# Reading a nanobody interface, mutation by mutation

We start with a nanobody modelled against the strands and C-terminal tail of an acetolactate synthase 3 regulatory subunit domain protein from Sphingomonadales. Every structure and binding outcome here comes from a prediction model, and none is measured.

Target sequence: MNDKIRIDFAMAEGAVLRVLGLIERRGYRLCAIGMTEHEDGETASMELEIAARDAGRDLAVLDRQIRRLVGIRAVARFPMPMASAA

Starting nanobody: DVQLVESGGGLVQAGGSLRLSCAASGFTLSSYDMYWGRQAPGKGREWVSGISAILGSTAYASSVKGRFTISRDNAKNTLYLQMNNLKPEDTALYYCVKPRRGSYNPDDDPDDYLYWGQGTQVTVSS

Backbone model:
Amino acid sequence: MNDKIRIDFAMAEGAVLRVLGLIERRGYRLCAIGMTEHEDGETASMELEIAARDAGRDLAVLDRQIRRLVGIRAVARFPMPMASAA
Amino acid sequence: DVQLVESGGGLVQAGGSLRLSCAASGFTLSSYDMYWGRQAPGKGREWVSGISAILGSTAYASSVKGRFTISRDNAKNTLYLQMNNLKPEDTALYYCVKPRRGSYNPDDDPDDYLYWGQGTQVTVSS
Repeated sequence: MNDKIRIDFAMAEGAVLRVLGLIERRGYRLCAIGMTEHEDGETASMELEIAARDAGRDLAVLDRQIRRLVGIRAVARFPMPMASAA
Repeated sequence: DVQLVESGGGLVQAGGSLRLSCAASGFTLSSYDMYWGRQAPGKGREWVSGISAILGSTAYASSVKGRFTISRDNAKNTLYLQMNNLKPEDTALYYCVKPRRGSYNPDDDPDDYLYWGQGTQVTVSS
């Protein structure tokens, strides 16, 4: 089952590549990617569909690791977990 | 000023169809993952369907998969839910749902991630 995440980030040299490199180093295969620059010219969003290469990968760990990268403003799973809603 | 206005609900016989609309204002609909939720009488709110912002990936609760279709028209800033083969169990108040922010972390403090519209009633008679 593939995981889908959206990442909001500040545009900076190498920002996209740092995210993708982290994902690959943490044992995920990239299945799909989309990206849109925001009208402010300073921020952007990317959506990623990823698949763990091995059992035992915890998406919550990857989520925290992405959030620590320079310029990351938000990380969201799709669809959102039901427990976070109410 | 964020507004979500649902419409298209009504009374329908089992096996029938309805198309719900959600007119969004105060934000660009295609910039956010968007959802439909519902609340049946005497029950909690539940997630029904979602569509992702950029790739347009869709997701459905198992109870509606194959019968409901989420879509959007970005030019009209409007989200849709086509509901086919309706069942009495689908009777509920249906809400258009927008995340307040682009993210949450399972380890962060709980917060109110959601903005809900006023809802549109769907009643399915047997």

Residues are numbered sequentially along each chain, without an antibody numbering scheme. The binder's CDR2 lies across the target's strands, with S52 and the backbone of A53, I54 and L55 hydrogen-bonding to target E47. In CDR1, binder D33 pairs with target R6. Binder Y35, W47, Y104 and L114 gather around the target stretch from F78 to M82.

## 1. S52→Y

Q: Binder S52, in CDR2, hydrogen-bonds to target E47 and touches F78. What happens with a tyrosine here?

A: The mutant is predicted to bind worse, so the starting design remains the running best. Y52 reaches target K4 and R6 but gives up the E47 hydrogen bond, and binder Y35 loses its bond to the target's M80 backbone. The added surface probably cannot repay these losses.

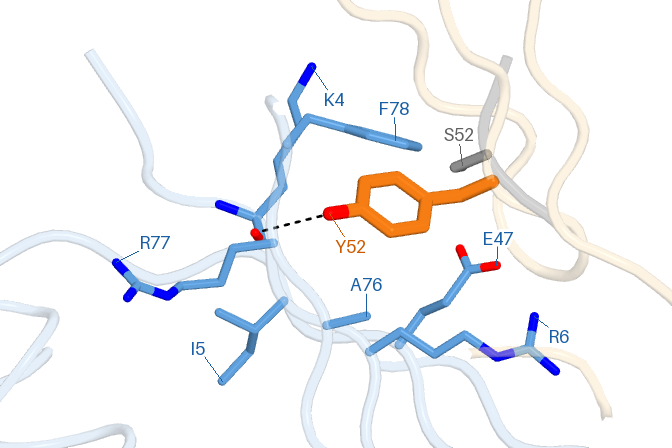
S52→Y, with the old side chain gray, the new one orange, and target residues including K4, R6, E47 and F78 blue. These views use one predicted model apiece and draw its polar contacts as dashes; some don't hold up in repeat predictions, and the text doesn't count them.

## 2. A59→V

Q: In CDR2, binder A59 rests against target F78 and P79. Does valine make a difference?

A: Predicted binding is about the same, and alanine stays. Valine touches the same residues, so its extra methyl groups seem to add little.

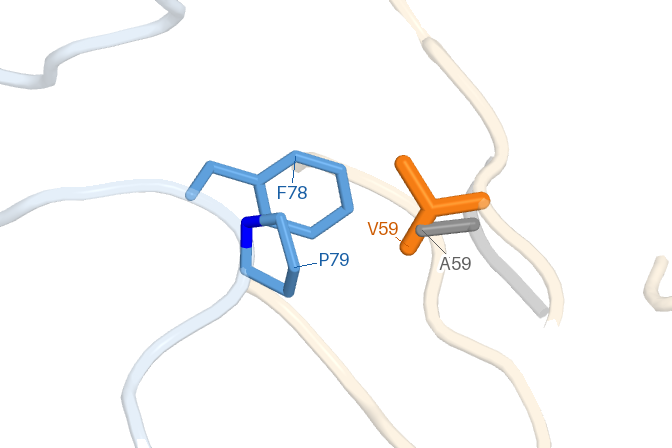
A59→V beside target F78 and P79.

## 3. D33→W

Q: Binder D33, in CDR1, forms a salt bridge with target R6 and touches F78, while lying near the like-charged E47. How does tryptophan compare?

A: It is superior by the score, and D33→W enters the running best. The pose shifts, and W33 contacts target K4, I5, R6, R77 and F78 while hydrogen-bonding to E47. Broader packing and relief from charge repulsion likely outweigh the lost salt bridge.

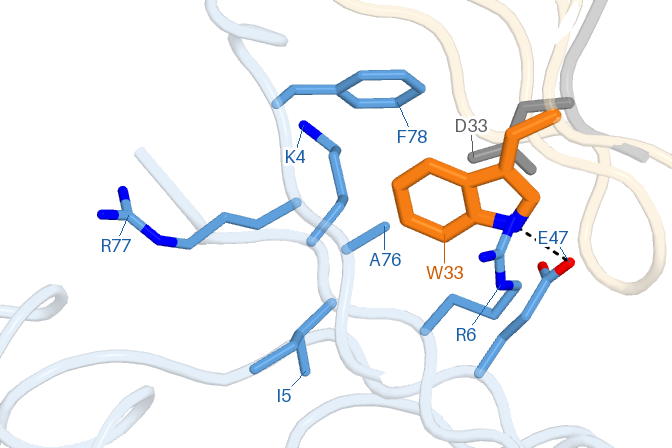
D33→W among target K4, I5, R6, E47, R77 and F78.

## 4. Y104→L

Q: In CDR3, binder Y104 lies against target A76, M80 and P81, and its backbone hydrogen-bonds to R67. What follows if it becomes leucine?

A: Predicted binding is worse, so tyrosine is retained. L104 has no lasting contact with the target, suggesting that a shorter, branched side chain cannot cover the ring's patch.

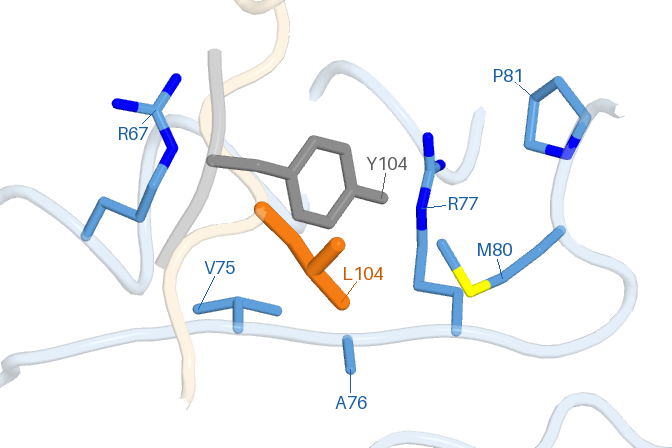
Y104→L with target R67, A76, M80 and P81.

## 5. P110→S

Q: Binder P110, also in CDR3, meets the target's tail at M82, A83 and S84. How does serine fare?

A: This mutant is inferior by the score and is set aside. S110 makes no persistent target contact, and binder Y104 loses its bond to target R67. Proline may supply both a nonpolar surface and a restraint on the loop.

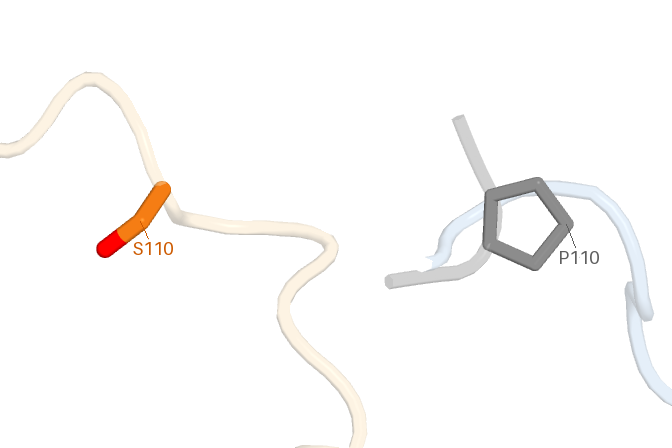
P110→S, with the earlier binder overlaid on the new pose.

## 6. P110→K

Q: Suppose the same proline, against target M82, A83 and S84, becomes a long, charged lysine. What then?

A: This mutant too is predicted to bind worse, and P110 stays. Lysine finds no steady partner, and the bond from binder Y104 to target R67 again disappears. Similar losses from such different replacements point to the proline ring itself.

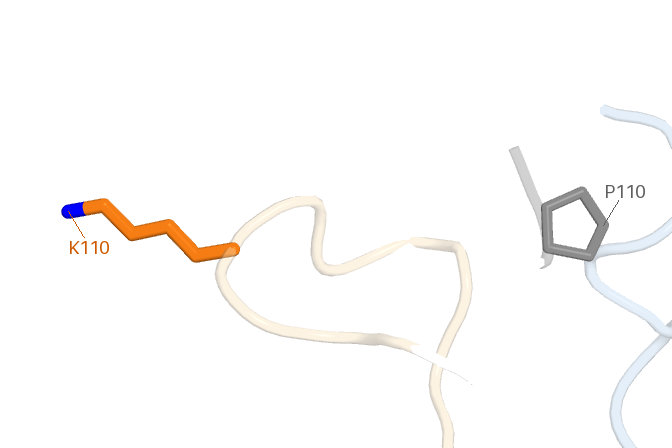
P110→K, with the earlier binder superimposed on the new pose.

## 7. G102→Y

Q: Binder G102, in CDR3, hydrogen-bonds to target R6 through its backbone. What does a tyrosine side chain do here?

A: The design is predicted to bind better, and G102→Y joins D33→W. Y102 hydrogen-bonds to target R6 and lies against R6, A76 and M80, while binder W33 also gains target A76 and M80. The ring plausibly fills space that glycine leaves empty.

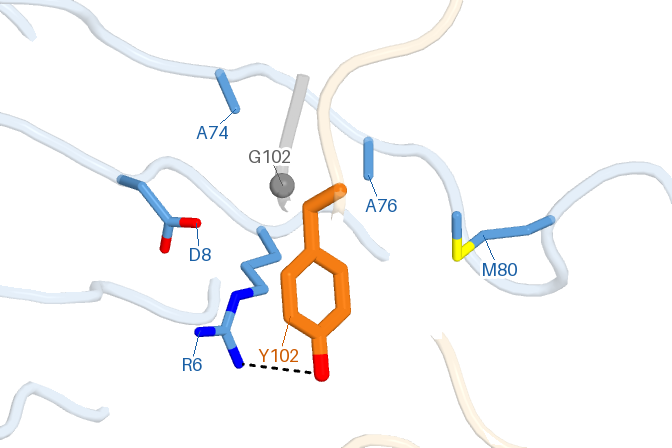
G102→Y near target R6, A76 and M80.

## 8. L55→H

Q: In CDR2, binder L55 covers target A32, I33, G34 and E47, with a backbone hydrogen bond to E47. How does histidine do in its place?

A: By the score it is far inferior, and leucine remains. H55 keeps most of those neighbours and adds hydrogen bonds to the backbone of target I33 and G34. Burying a polar group means stripping away its water, which may cost more than these bonds return.

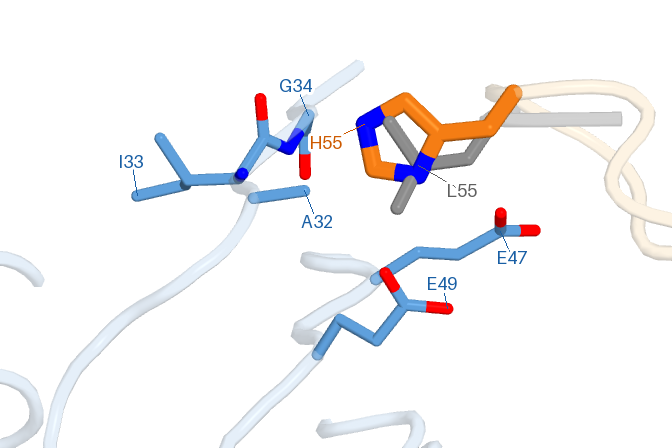
L55→H beside target A32, I33, G34 and E47.

## 9. Y113→N

Q: Binder Y113, in CDR3, leans on target M80 and P81 and hydrogen-bonds to the P81 backbone. What is the effect of asparagine?

A: Predicted binding is far worse, so the mutation is dropped. N113 has no stable target contact, and binder W33 and Y35 also lose interactions with the tail. The aromatic ring probably helps hold that segment in place.

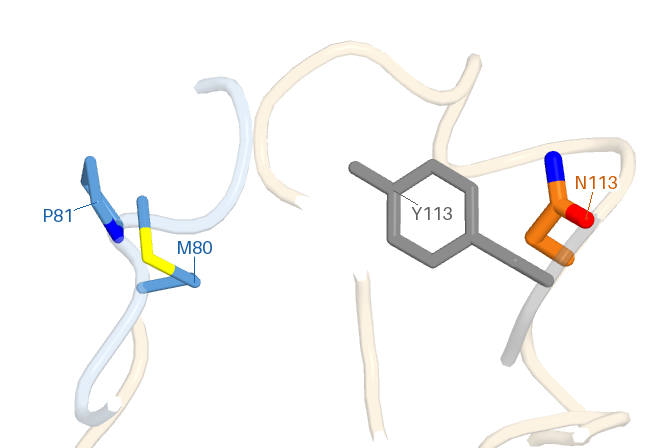
Y113→N with target M80 and P81.

## 10. A59→S

Q: In the running best, binder A59 touches target F78. Does the added hydroxyl of serine matter?

A: The two designs are about level by the score, and alanine is kept. S59 touches the same ring without gaining a hydrogen bond to the target.

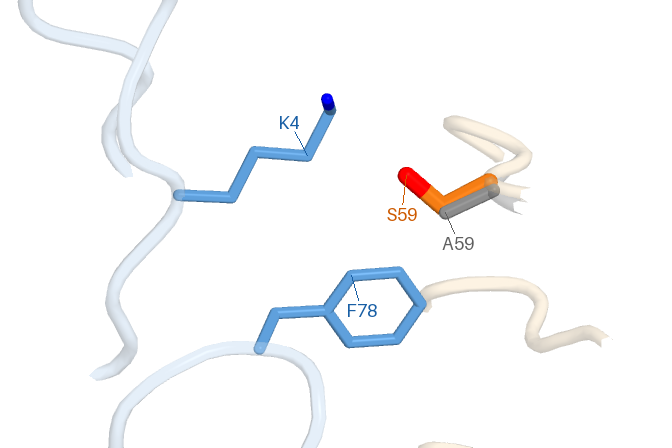
A59→S near target K4 and F78.

## 11. S57→I

Q: Binder S57, in CDR2, contacts target K4 and hydrogen-bonds to E49. What comes of a nonpolar isoleucine?

A: The mutant is predicted to bind worse, and serine stays. I57 still meets target K4 but cannot make the bond to E49, and binder W33 loses contact with target A76 and M80. The missing hydroxyl is a likely cause, though added bulk may contribute.

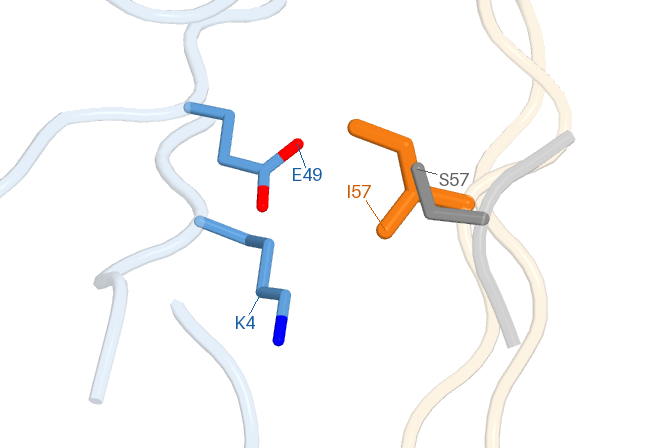
S57→I beside target K4 and E49.

## 12. A59→Y

Q: Return to binder A59, against target F78. What do you expect from tyrosine?

A: It is superior by the score, so the running best now carries D33→W, G102→Y and A59→Y. Y59 contacts target F78 and P79, and binder W47 gains a hydrogen bond to the target's M80 backbone. Valine reaches the same pair in the starting design without benefit, so a broad ring may cover them better, although the different backgrounds limit the comparison.

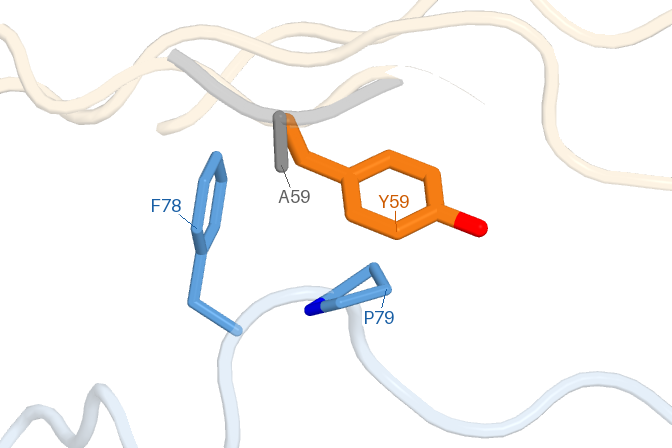
A59→Y with target F78 and P79.

## 13. Y113→F

Q: Binder Y113 touches target M80 and P81 and hydrogen-bonds to the P81 backbone. What if it becomes phenylalanine?

A: Predicted binding hardly changes, and tyrosine is retained. F113 loses the hydrogen bond but preserves the packing. Read alongside asparagine, this suggests that the ring matters much more than the hydroxyl.

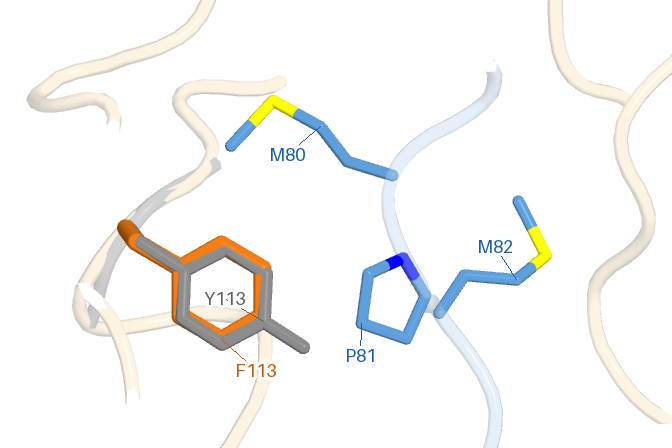
Y113→F near target M80, P81 and M82.

## 14. A53→N

Q: In CDR2, binder A53 hydrogen-bonds to target E47 through its backbone. How does asparagine compare?

A: The score is about the same, leaving the running best unchanged. N53 keeps that bond and adds one to target R6, but binder Y102 loses its own bond to R6. One interaction appears simply to replace another.

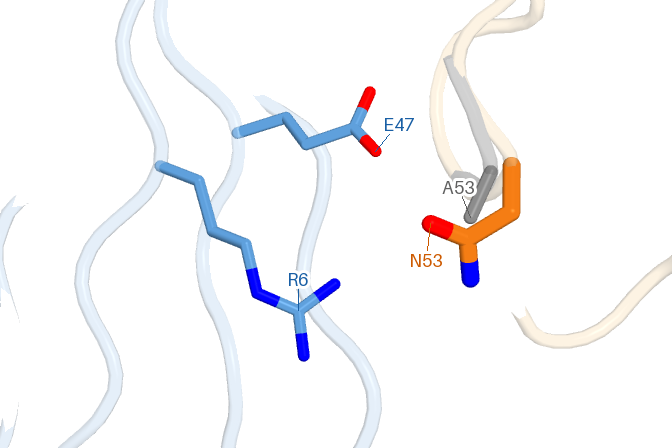
A53→N beside target R6 and E47.

## 15. L55→N

Q: Binder L55 still lies across target A32, I33, G34 and E47. What happens with asparagine, which is similar in size?

A: This mutant is predicted to bind far worse and is discarded. N55 hydrogen-bonds to the backbone of target G34 and E47, but leucine's packing is gone, as is the bond from binder S57 to target E49. As with histidine, new hydrogen bonds seem a poor exchange for nonpolar cover.

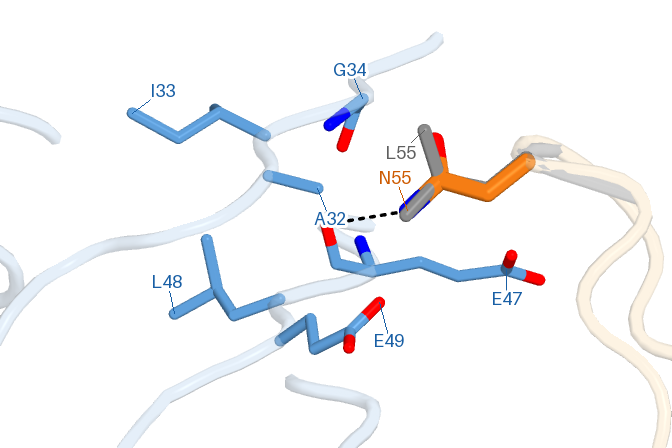
L55→N with target A32, I33, G34, E47 and E49.

## 16. I54→M

Q: Next door, binder I54 spans target G34, M35, T36, S45 and E47. What does methionine bring?

A: It is neither superior nor inferior by the score, so isoleucine stays. M54 keeps these contacts and the backbone bond to target E47, suggesting that the patch tolerates different nonpolar shapes.

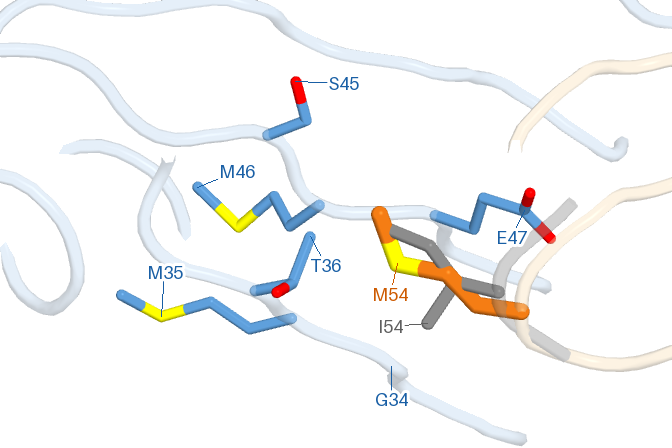
I54→M among target G34, M35, T36, S45 and E47.

## 17. L114→K

Q: Binder L114, in CDR3, sits against target M80. How does the design respond to lysine?

A: It becomes far inferior by the score, and leucine is kept. K114 still touches target M80 and adds a bond to the P81 backbone, but binder W33 and Y102 both lose contact with M80. A charge probably disturbs the nonpolar cluster around this methionine.

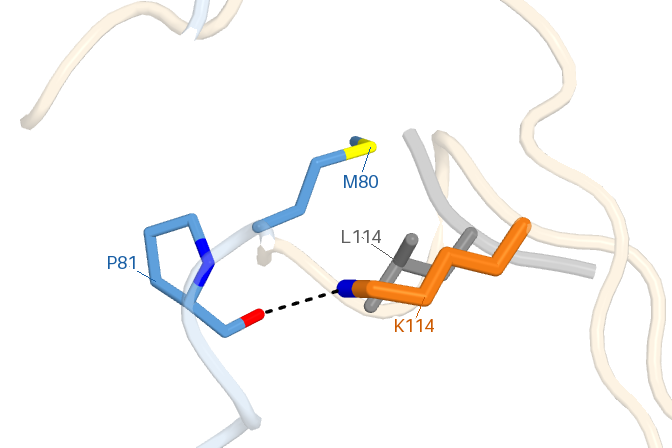
L114→K beside target M80 and P81.

## 18. T58→Q

Q: Binder T58, in CDR2, lies at the edge of contact with target K4 and F78. What does the longer glutamine do?

A: Predicted binding is essentially unchanged, and threonine remains. Q58 also just grazes those residues, so this side chain seems to contribute little to the interface.

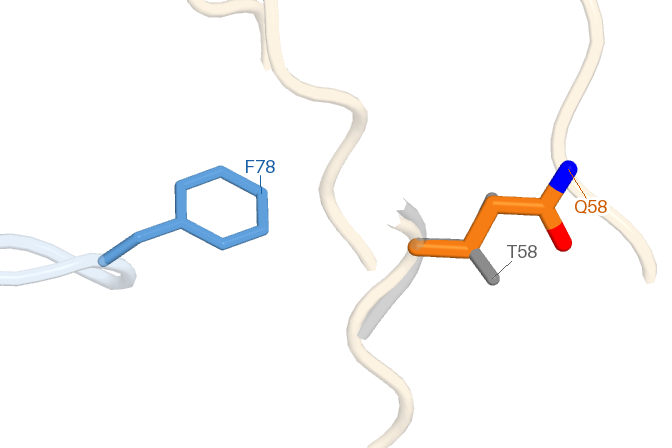
T58→Q near target F78.

## 19. S52→F

Q: In the running best, binder S52 hydrogen-bonds to target E47 and touches F78. How does phenylalanine fare?

A: The mutant is predicted to bind worse, so serine stays. F52 contacts target K4, E47 and F78 without the hydrogen bond, and binder S57 loses touch with target K4. Both aromatic replacements forfeit the E47 bond, which suggests that a small polar side chain suits this spot.

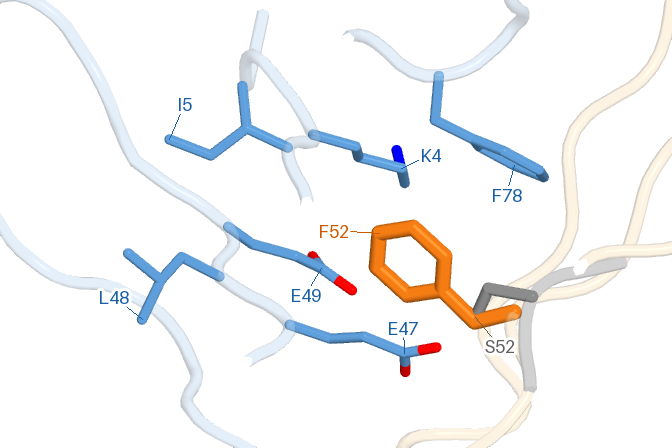
S52→F with target K4, E47 and F78.

## The final design and what the target favors

The overall best carries D33→W, A59→Y and G102→Y. It is predicted to bind far better than the starting design, and its interface is modelled with confidence.

Final nanobody: DVQLVESGGGLVQAGGSLRLSCAASGFTLSSYWMYWGRQAPGKGREWVSGISAILGSTYYASSVKGRFTISRDNAKNTLYLQMNNLKPEDTALYYCVKPRRYSYNPDDDPDDYLYWGQGTQVTVSS

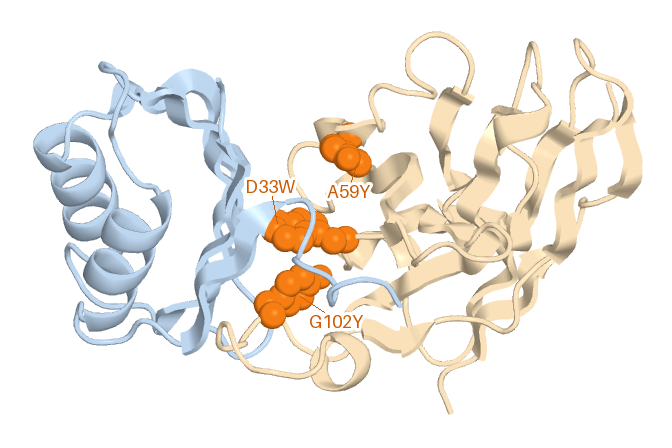
The whole final complex, with the target pale blue, the binder pale orange, and the side chains that differ from the start as orange spheres.

The predictions favor aromatic side chains around target R6 and the stretch from A76 to P81: tryptophan at binder position 33 and tyrosine at 59, 102 and 104. Binder position 113 also calls for a ring, either tyrosine or phenylalanine. Target M80 is a hub for many of these residues and for binder L114, while binder P110 meets the tail farther along.

On the strands, the predictions favor a CDR2 that surrounds target E47 with hydrogen bonds. That means serine at binder positions 52 and 57, bonding to target E47 and E49 respectively, with isoleucine or methionine at binder position 54 and leucine at 55. The mutations tried at binder positions 53 and 58 make little difference.

The predictions argue against bulky replacements for those serines and against removing the rings of binder Y104 or P110. Above all, they disfavor the polar or charged replacements tried at binder positions 55, 113 and 114, even where these add a hydrogen bond to the target.